Mutating a minibinder against a flavobacterial lipoprotein

The target was a lipoprotein from Flavobacteriia, and the sequence used here may represent just one domain of it. The site was a set of beta strands and their adjoining loops, offering exposed backbone, hydrophobic patches and charges of both signs.

Target sequence: MKKWASLLVVAVSLAACSAPKATISQKSATQYSAVVTKAANQYMEVVDVQLTDGAQWASGSFRLTDESGKRTILNPKGYAAFGIQIVTPALAFAPNQALISYRLEEEGAVKSMLLSLQGLPAPVEANARPTLAE

The starting 94-residue minibinder: MKILLTYVIFGSPEDDPDDINVLEEYEEEIDFDPDDEDDVQEIIERFKKVGKKHNMTVKSKMEKKNGFLRFAFIDKDGNEVIFHNVRFQPPKIQ

The two are predicted to dock like this:
């Protein structure tokens, strides 16, 4: 009675195989740097970058760079890796995650990736005196 | 509704792009209704004035279904150099 389960070979799991990936680091209380990787010729528009602690949210001002962060770029197309420089005011909360919102097609649906912040813990002592430069 | 209006205008020296200098920053909780055309226009005009102060023009795009008003600051060469959004709905995390 047991027969033919092998006739149904349907595994189309490639819909998101070229999805972008990113890491993000906090560089200071007000500056963050992300590196995004994708297929080099994949269209991508970075729509928003938000910082959050799970309860509070703040959008950053941002610009795009090459992967090294040393050159501003206009368009991620042609880059298998590129950078995002993000700058905020001093936030009233201490973020631990960032949300990158993006499109993979012109005028397409907005997608997102939620990332844990890495790098230096921001100094949270408000009004801390400046550390003397060495 | 109340939203947090923010922005940071920043730039770098030509010979040191890693040197990020804050030129202007702002943060204020304001009342904003994205369905009120006067509220929307007021924010757009504010960002245009900020852009003009820094020798940039500003484009805006209402992304109402996505819950934000998007701004791009454009330099004299026509390059979009800074992006910022005024968000009035929480993001939907997929």
């Amino acid at each position: 009675m047991k027969k033919w389960a092998s006739l149904l070979v349907v595994a189309v799991s490639l819909a998101a195989c070229s999805a972008p990936k990113a890491t993000i680091s906090q560089k200071s209380a007000t500056q963050y740097s992300a590196v995004v990787t994708k297929a080099a010729n994949q269209y991508m528009e970075v729509v928003d970058v938000q910082l959050t602690d799970g309860a509070q949210w703040a959008s950053g001002s941002f610009r795009l760079t090459d992967e090294s962060g040393k050159r501003t770029i206009l368009n991620p197309k042609g880059y298998a890796a590129f950078g995002i420089q993000i700058v905020t005011p001093a936030l009233a909360f201490a973020p631990n995650q960032a949300l990158i919102s993006y499109r993979l097609e012109e005028e397409g649906a907005v997608k997102s990736m939620l990332l844990s912040l890495q790098g230096l813990p921001a100094p949270v002592e408000a009004n801390a005196r400046p550390t003397l430069a060495e | 509704m109340k939203i947090l209006l923010t922005y940071v205008i920043f730039g770098s020296p030509e010979d040191d792009p890693d040197d990020i200098n804050v030129l202007e920053e702002y943060e204020e909780e304001i009342d904003f209704d994205p369905d009120d055309e006067d509220d929307v226009q007021e924010i757009i005009e504010r960002f245009k004035k900020v852009g003009k102060k820094h020798n940039m023009t500003v484009k805006s795009k209402m992304e109402k279904k996505n819950g934000f008003l998007r701004f791009a600051f454009i330099d004299k060469d026509g390059n979009e150099v800074i992006f910022h959004n005024v968000r009035f709905q929480p993001p939907k995390i997929q």

Every structure and binding effect described here was predicted by computation, with nothing measured in the lab. A script chose the mutations, and each variant was built on and compared with the current lead, initially the starting design.

The first variant was N85->H/Q94->N. Binder N85 hydrogen-bonded to the target's D48 and V47 backbone, while binder Q94 only grazed target S112. The modelled interface deteriorated sharply. Histidine kept the V47 bond and reached target F62 but lost the bond to D48, and N94 made a backbone hydrogen bond to S112. The missing D48 bond was a plausible cause, though the two mutations could not be separated.

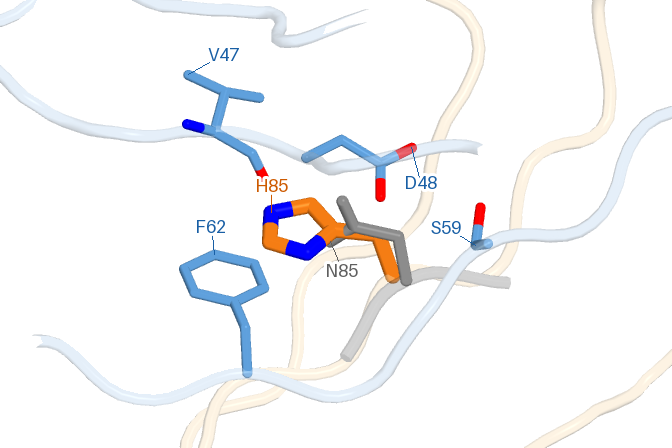
N85->H beside target V47, D48 and F62, with the old side chain in gray, the new one in orange and target residues in blue. These views use one predicted model apiece and draw its polar contacts as dashes; the text goes by what most predictions agree on, which may be fewer bonds.

R70->N replaced a binder arginine that formed a salt bridge with target E45, hydrogen-bonded to the V46 backbone and lay against V47. The result was a large predicted loss. The variant could not be placed reliably on the target, so its contacts were uncertain. Asparagine is short and neutral, and probably could not supply arginine's combination of reach and charge.

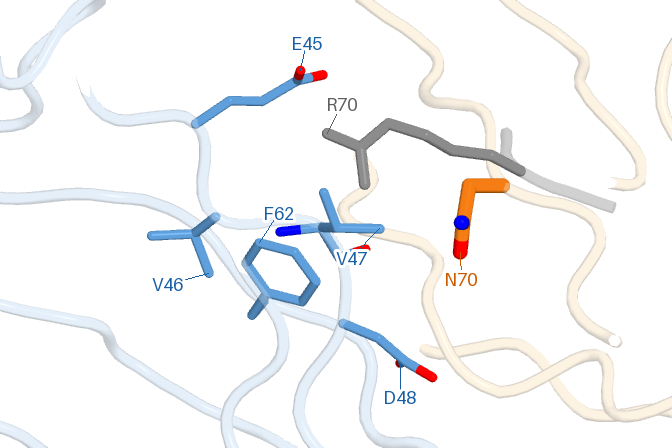
R70->N near target E45, V46 and V47, with the variant laid onto the earlier design's pose.

In F10->E/P91->I, binder F10 had rested on target S61, F62, R63 and V87, and binder P91 on target Q50, W57 and L99. The pair was predicted to weaken binding severely. Glutamate retained only V87, isoleucine lost L99, and the hydrogen bonds from binder V8, S12 and P17 disappeared. Swapping a well-packed ring for a charge probably unsettled that stretch, although P91->I may have contributed.

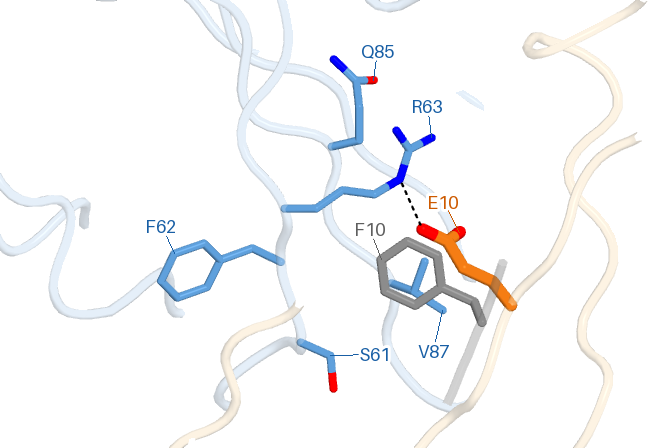
F10->E with target S61, F62, R63 and V87.

R70->W/N85->H revisited the binder's links to target E45, V46, V47 and D48. It was predicted to be damaging. Tryptophan merely brushed E45, and histidine again lacked the hydrogen bond to D48, suggesting that bulk was no substitute for polar partners. The contacts did not explain why the loss was milder than in the earlier variants at these positions.

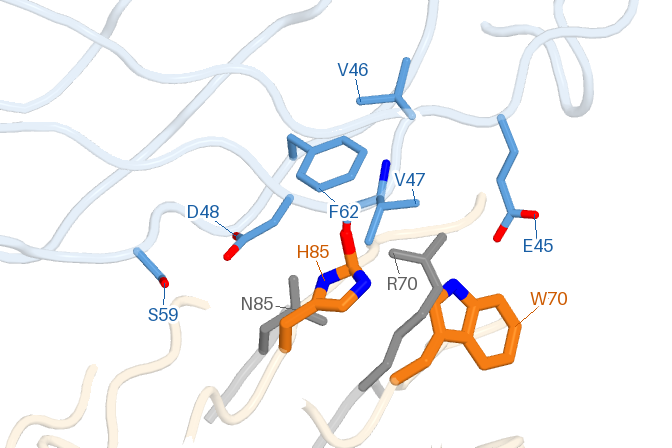
R70->W/N85->H with target E45, V46, V47, D48 and F62.

Next came V8->Y/I20->L. Binder V8 made a backbone hydrogen bond to target S61 and sat against V87, T88 and P89, while binder I20 touched target Q31, Q85 and V87. The modelled interface held steady. Tyrosine preserved the valine's contacts, and leucine gave up V87 but bonded to Q31 through its backbone. Target R63 switched its hydrogen bonds from binder S12 and P17 to the backbone of F10 and G11, apparently an even trade.

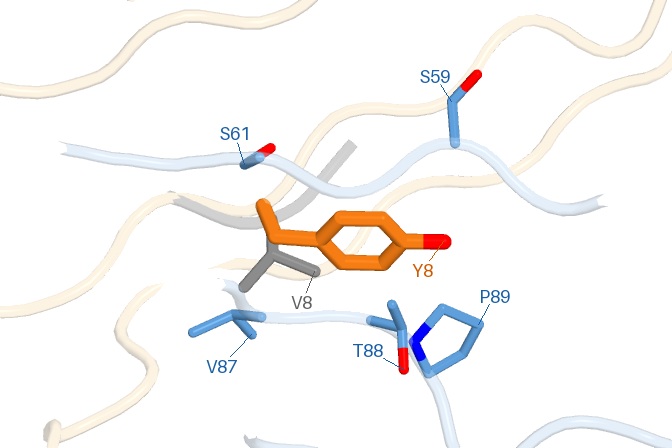
V8->Y with target S61, V87, T88 and P89.

S12->D/P17->W altered the binder loop beside target R63. S12 and the P17 backbone both hydrogen-bonded to that arginine, and P17 also touched target K70. The mutations were predicted to be tolerated. Aspartate hardly reached R63 and tryptophan found no stable partner, so those loop contacts seemed dispensable.

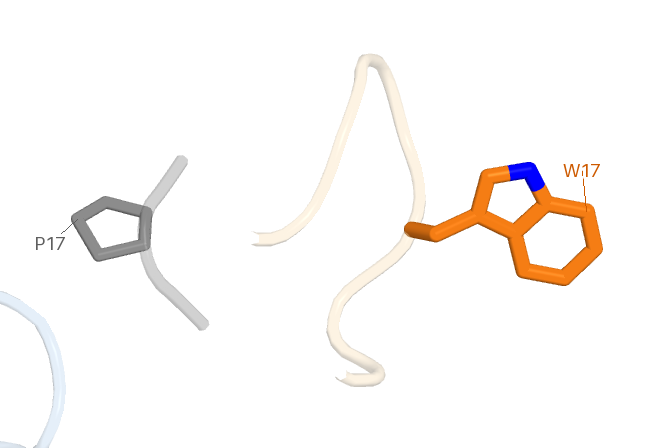
P17->W, with the old binder laid onto the new pose and no target residue close enough to be drawn.

F83->Y/Q89->K combined two different settings. Binder F83 paired backbone to backbone with target F62 and packed against it, whereas binder Q89 had no lasting target contact. A predicted gain made this the current lead. Tyrosine engaged F62 as before, lysine stayed clear of the target, and binder H84 stopped packing against target S61. These contacts did not account for the gain, and neither mutation could be credited alone.

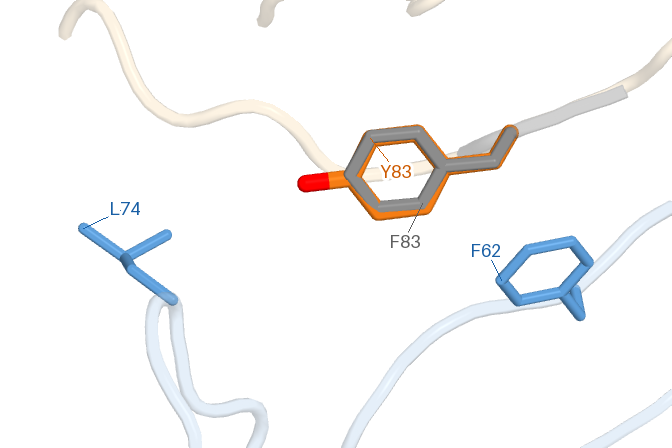
F83->Y with target F62 and L74.

V8->I/K61->Y changed the binder valine on target V87, T88 and P89, along with a binder lysine that formed a salt bridge with target E107 but sat near the positive R103. Predicted binding stayed about the same. Isoleucine reproduced the valine's contacts, and tyrosine made no steady ones. Losing an attraction and a repulsion together may have balanced out.

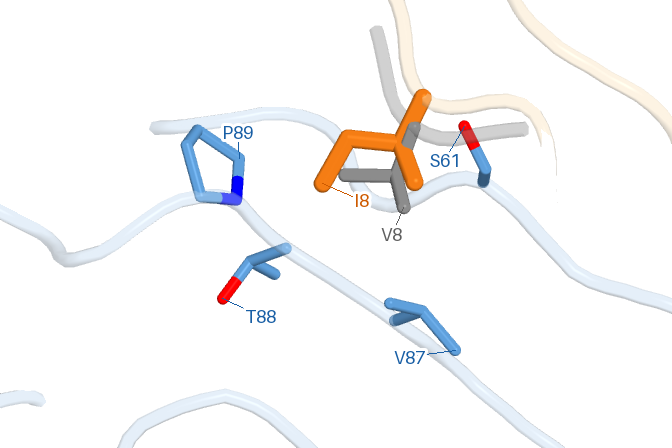
V8->I with target S61, V87, T88 and P89.

In N66->E/K92->Y, binder N66 had leaned on target V110, and binder K92 had only skimmed target L99 and S112. There was neither a predicted gain nor a loss. Glutamate still met V110 and tyrosine had no consistent partner, as might be expected of peripheral loop positions.

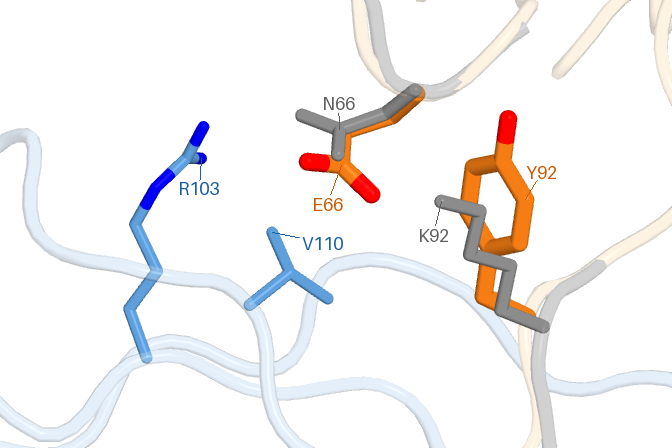
N66->E/K92->Y with target R103 and V110.

V8->A/S12->A trimmed the binder valine lying on target V87, T88 and P89 and the serine bonded to target R63. The modelled interface deteriorated. A8 kept the backbone bond to target S61 but packed only against V87, and both position 12 and P17 lost their bonds to R63. New contacts from binder T6 to target S59 and from binder E27 to target P89 did not compensate. Thinning the packing and loosening the loop together may have been too much.

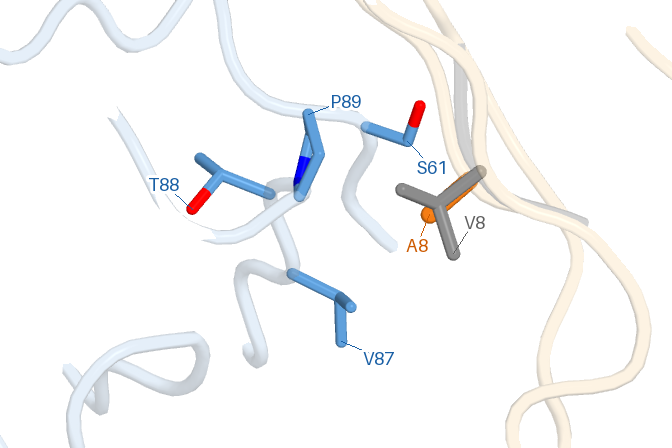
V8->A with target S61, V87, T88 and P89.

P17->Q/Y83->L replaced the binder proline touching target R63 and K70 and the tyrosine paired with target F62. The effect on predicted binding was negligible. Glutamine made no stable contact, but R63 bonded to the backbone of binder F10, G11 and V81. Leucine kept both the pairing and the packing with F62, which suggested that position 83 did not require a ring.

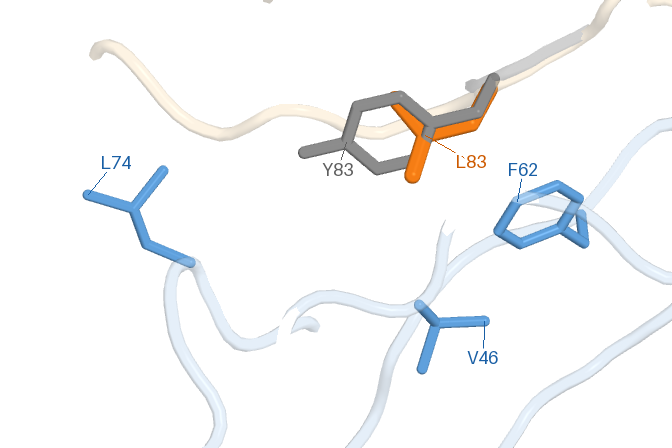
Y83->L with target V46, F62 and L74.

N79->D put a negative charge on a binder loop residue that rested against target L74. It was predicted to strengthen binding and was carried into the current lead. Aspartate still touched L74, while target R63 left binder S12 and P17 for the backbone of F10 and G11 and packed against P13. That shift had also appeared in variants with no gain, so it was an incomplete explanation. The charge may have suited the target's nearby basic loop, though no new salt bridge appeared.

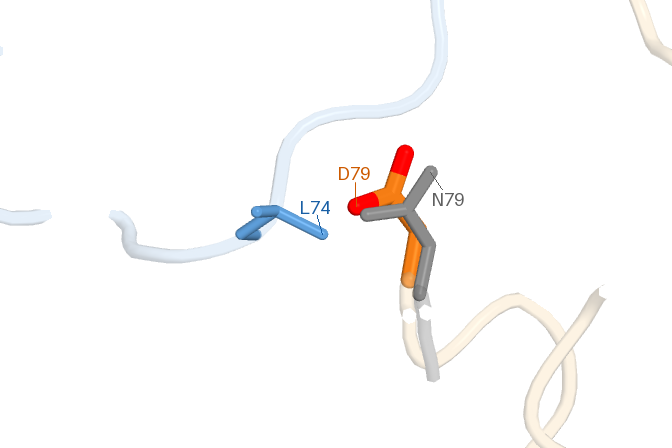
N79->D beside target L74.

K61->R lengthened the binder side chain that bridged to target E107 near R103. The swap was predicted to be tolerated. Arginine bridged to target E45 instead and remained close to R103, apparently exchanging one acidic partner for another without relieving the repulsion.

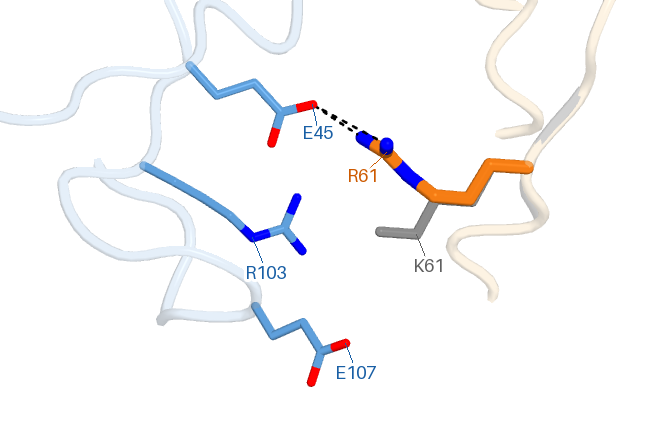
K61->R with target E45, R103 and E107.

F10->Q/Y83->I changed two binder aromatics. F10 covered target S61, F62, R63 and V87 and now also bonded to R63 through its backbone, while Y83 paired with F62. The modelled interface deteriorated badly. Isoleucine maintained the F62 contacts. Glutamine hydrogen-bonded to S61 and R63 but packed only against V87, and binder G11 and P13 lost hold of R63. Together with the earlier glutamate variant, this suggested that polar bonds could not replace the ring at position 10, although neither substitution was tested alone.

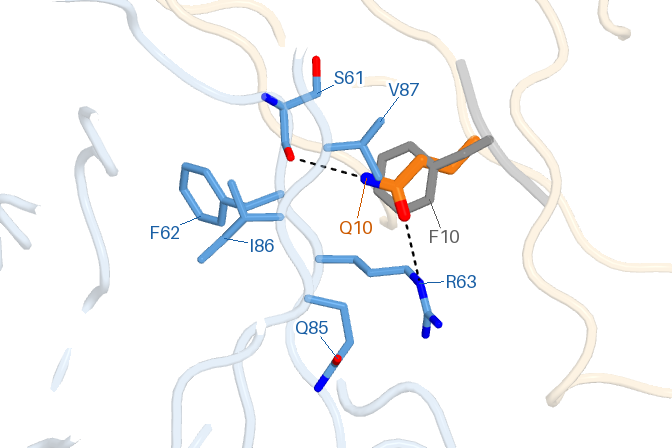
F10->Q with target S61, F62, R63 and V87.

S12->E/Y83->M involved a binder serine by now only just in reach of target R63, and the tyrosine against target F62. Predicted binding was essentially unchanged. Glutamate found a hydrogen bond to target T72, while binder R70 slipped away from target V47. Methionine preserved the F62 contacts, again implying that the backbone pairing could accommodate different hydrophobic side chains.

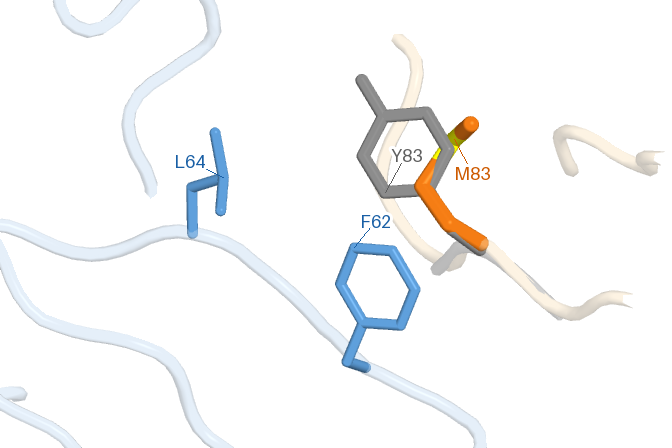
Y83->M with target F62 and L64.

V8->A/E27->L shortened the binder valine on target V87, T88 and P89 and replaced a binder glutamate that scarcely touched target P89 and A90. The combination was predicted to be advantageous and became the current lead. Alanine again kept only S61 and V87, but leucine settled against target P89 and L91. Binder T6 engaged target A58 and S59, and binder H84 bonded to the target's G60 backbone. Since V8->A had also been part of a predicted loss, its effect seemed to depend on context. Here it may have let a less polar neighbor move onto the hydrophobic loop.

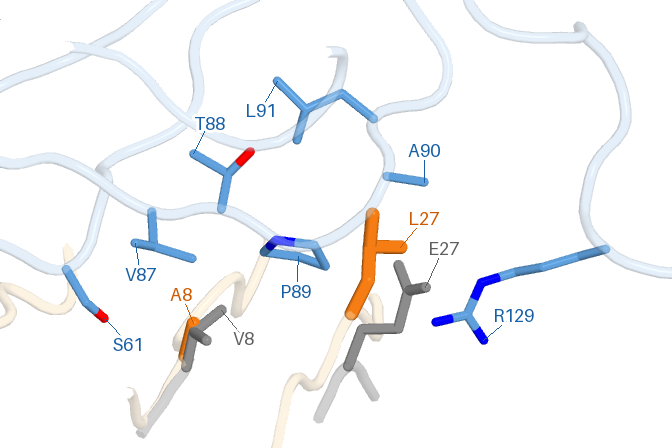
V8->A/E27->L with target S61, V87, P89 and L91.

In T6->S/G11->A, binder T6 had packed against target A58 and P89 and bonded to the S59 backbone, while the binder's G11 backbone bonded to target R63. The modelled interface was little affected. Serine kept S59 and P89, and binder L4 took over A58. Alanine lost the R63 bond, but binder S12 regained one, so neighbors appeared to cover for both mutations.

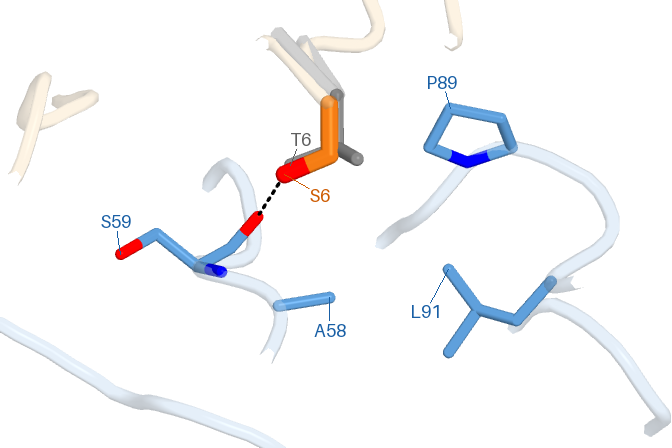
T6->S with target A58, S59 and P89.

L27->A/E63->Q shrank the binder leucine on target P89 and L91 and neutralized a binder glutamate that formed a salt bridge with target R103. Both together were predicted to be tolerated. Alanine still touched P89, and glutamine hydrogen-bonded to R103. Neither the L91 contact nor the salt bridge looked essential, so the earlier gain may have owed more to removing the glutamate at position 27 than to leucine's size.

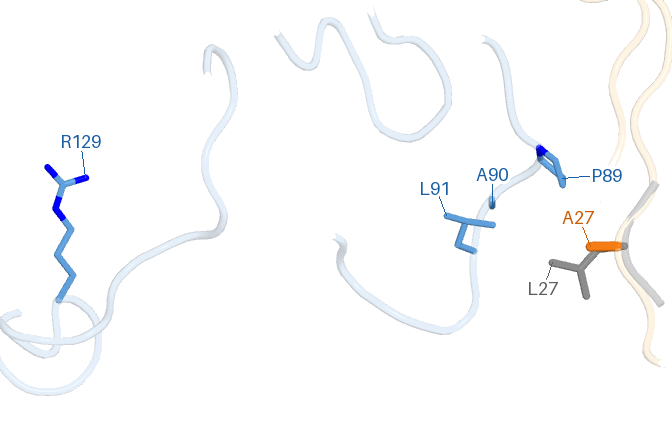
L27->A with target P89, A90 and L91.

E63->D shortened the same binder partner of target R103. Predicted binding remained level. Aspartate kept the salt bridge, probably because the long, flexible arginine could adjust to the shorter side chain.

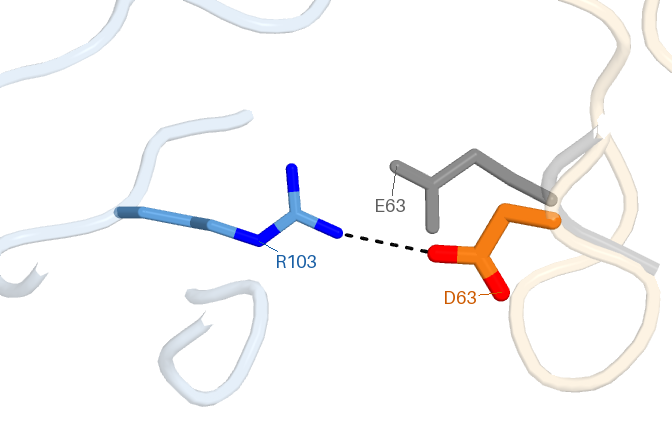
E63->D beside target R103.

The best design overall was the lead established by V8->A/E27->L, which also carried F83->Y, Q89->K and N79->D. It showed a large predicted gain over the starting design, and its interface was modelled with confidence.

Its sequence: MKILLTYAIFGSPEDDPDDINVLEEYLEEIDFDPDDEDDVQEIIERFKKVGKKHNMTVKSKMEKKNGFLRFAFIDKDGDEVIYHNVRFKPPKIQ

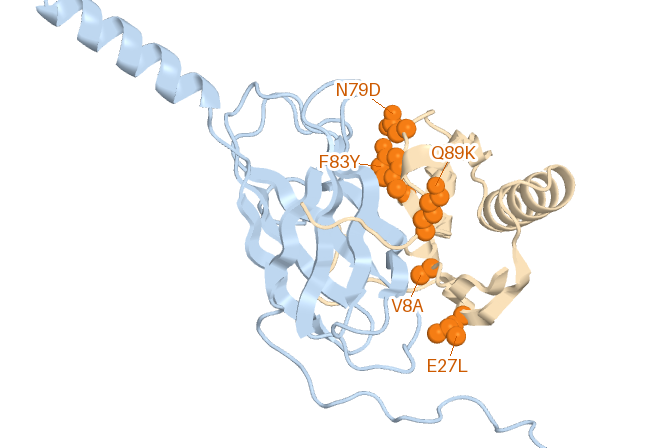
The final complex, with the target in pale blue, the binder in pale orange and side chains that differ from the start as orange spheres.

The predictions favored a binder that paired its backbone with target F62 and placed well-matched side chains around that pairing. Binder R70 had the clearest support, offering a long, positive side chain to target E45 and hydrogen bonds to the V46 and V47 backbone. The paired mutations also pointed to an aromatic ring at binder position 10, over target S61, F62, R63 and V87, and to asparagine at binder position 85 for target D48. Binder H84, R87 and I93 added contacts but were never varied, and P91 was never changed alone.

Elsewhere, the models favored aspartate at binder position 79 and, in combination, a small residue at 8 with a nonpolar one at 27 beside target P89. Binder position 83 accepted tyrosine, leucine or methionine, and positions 17, 61, 63 and 66 were permissive. The changes to avoid, by these predictions, were replacing R70 with a neutral residue, making position 10 polar and giving up N85's hydrogen bond to target D48.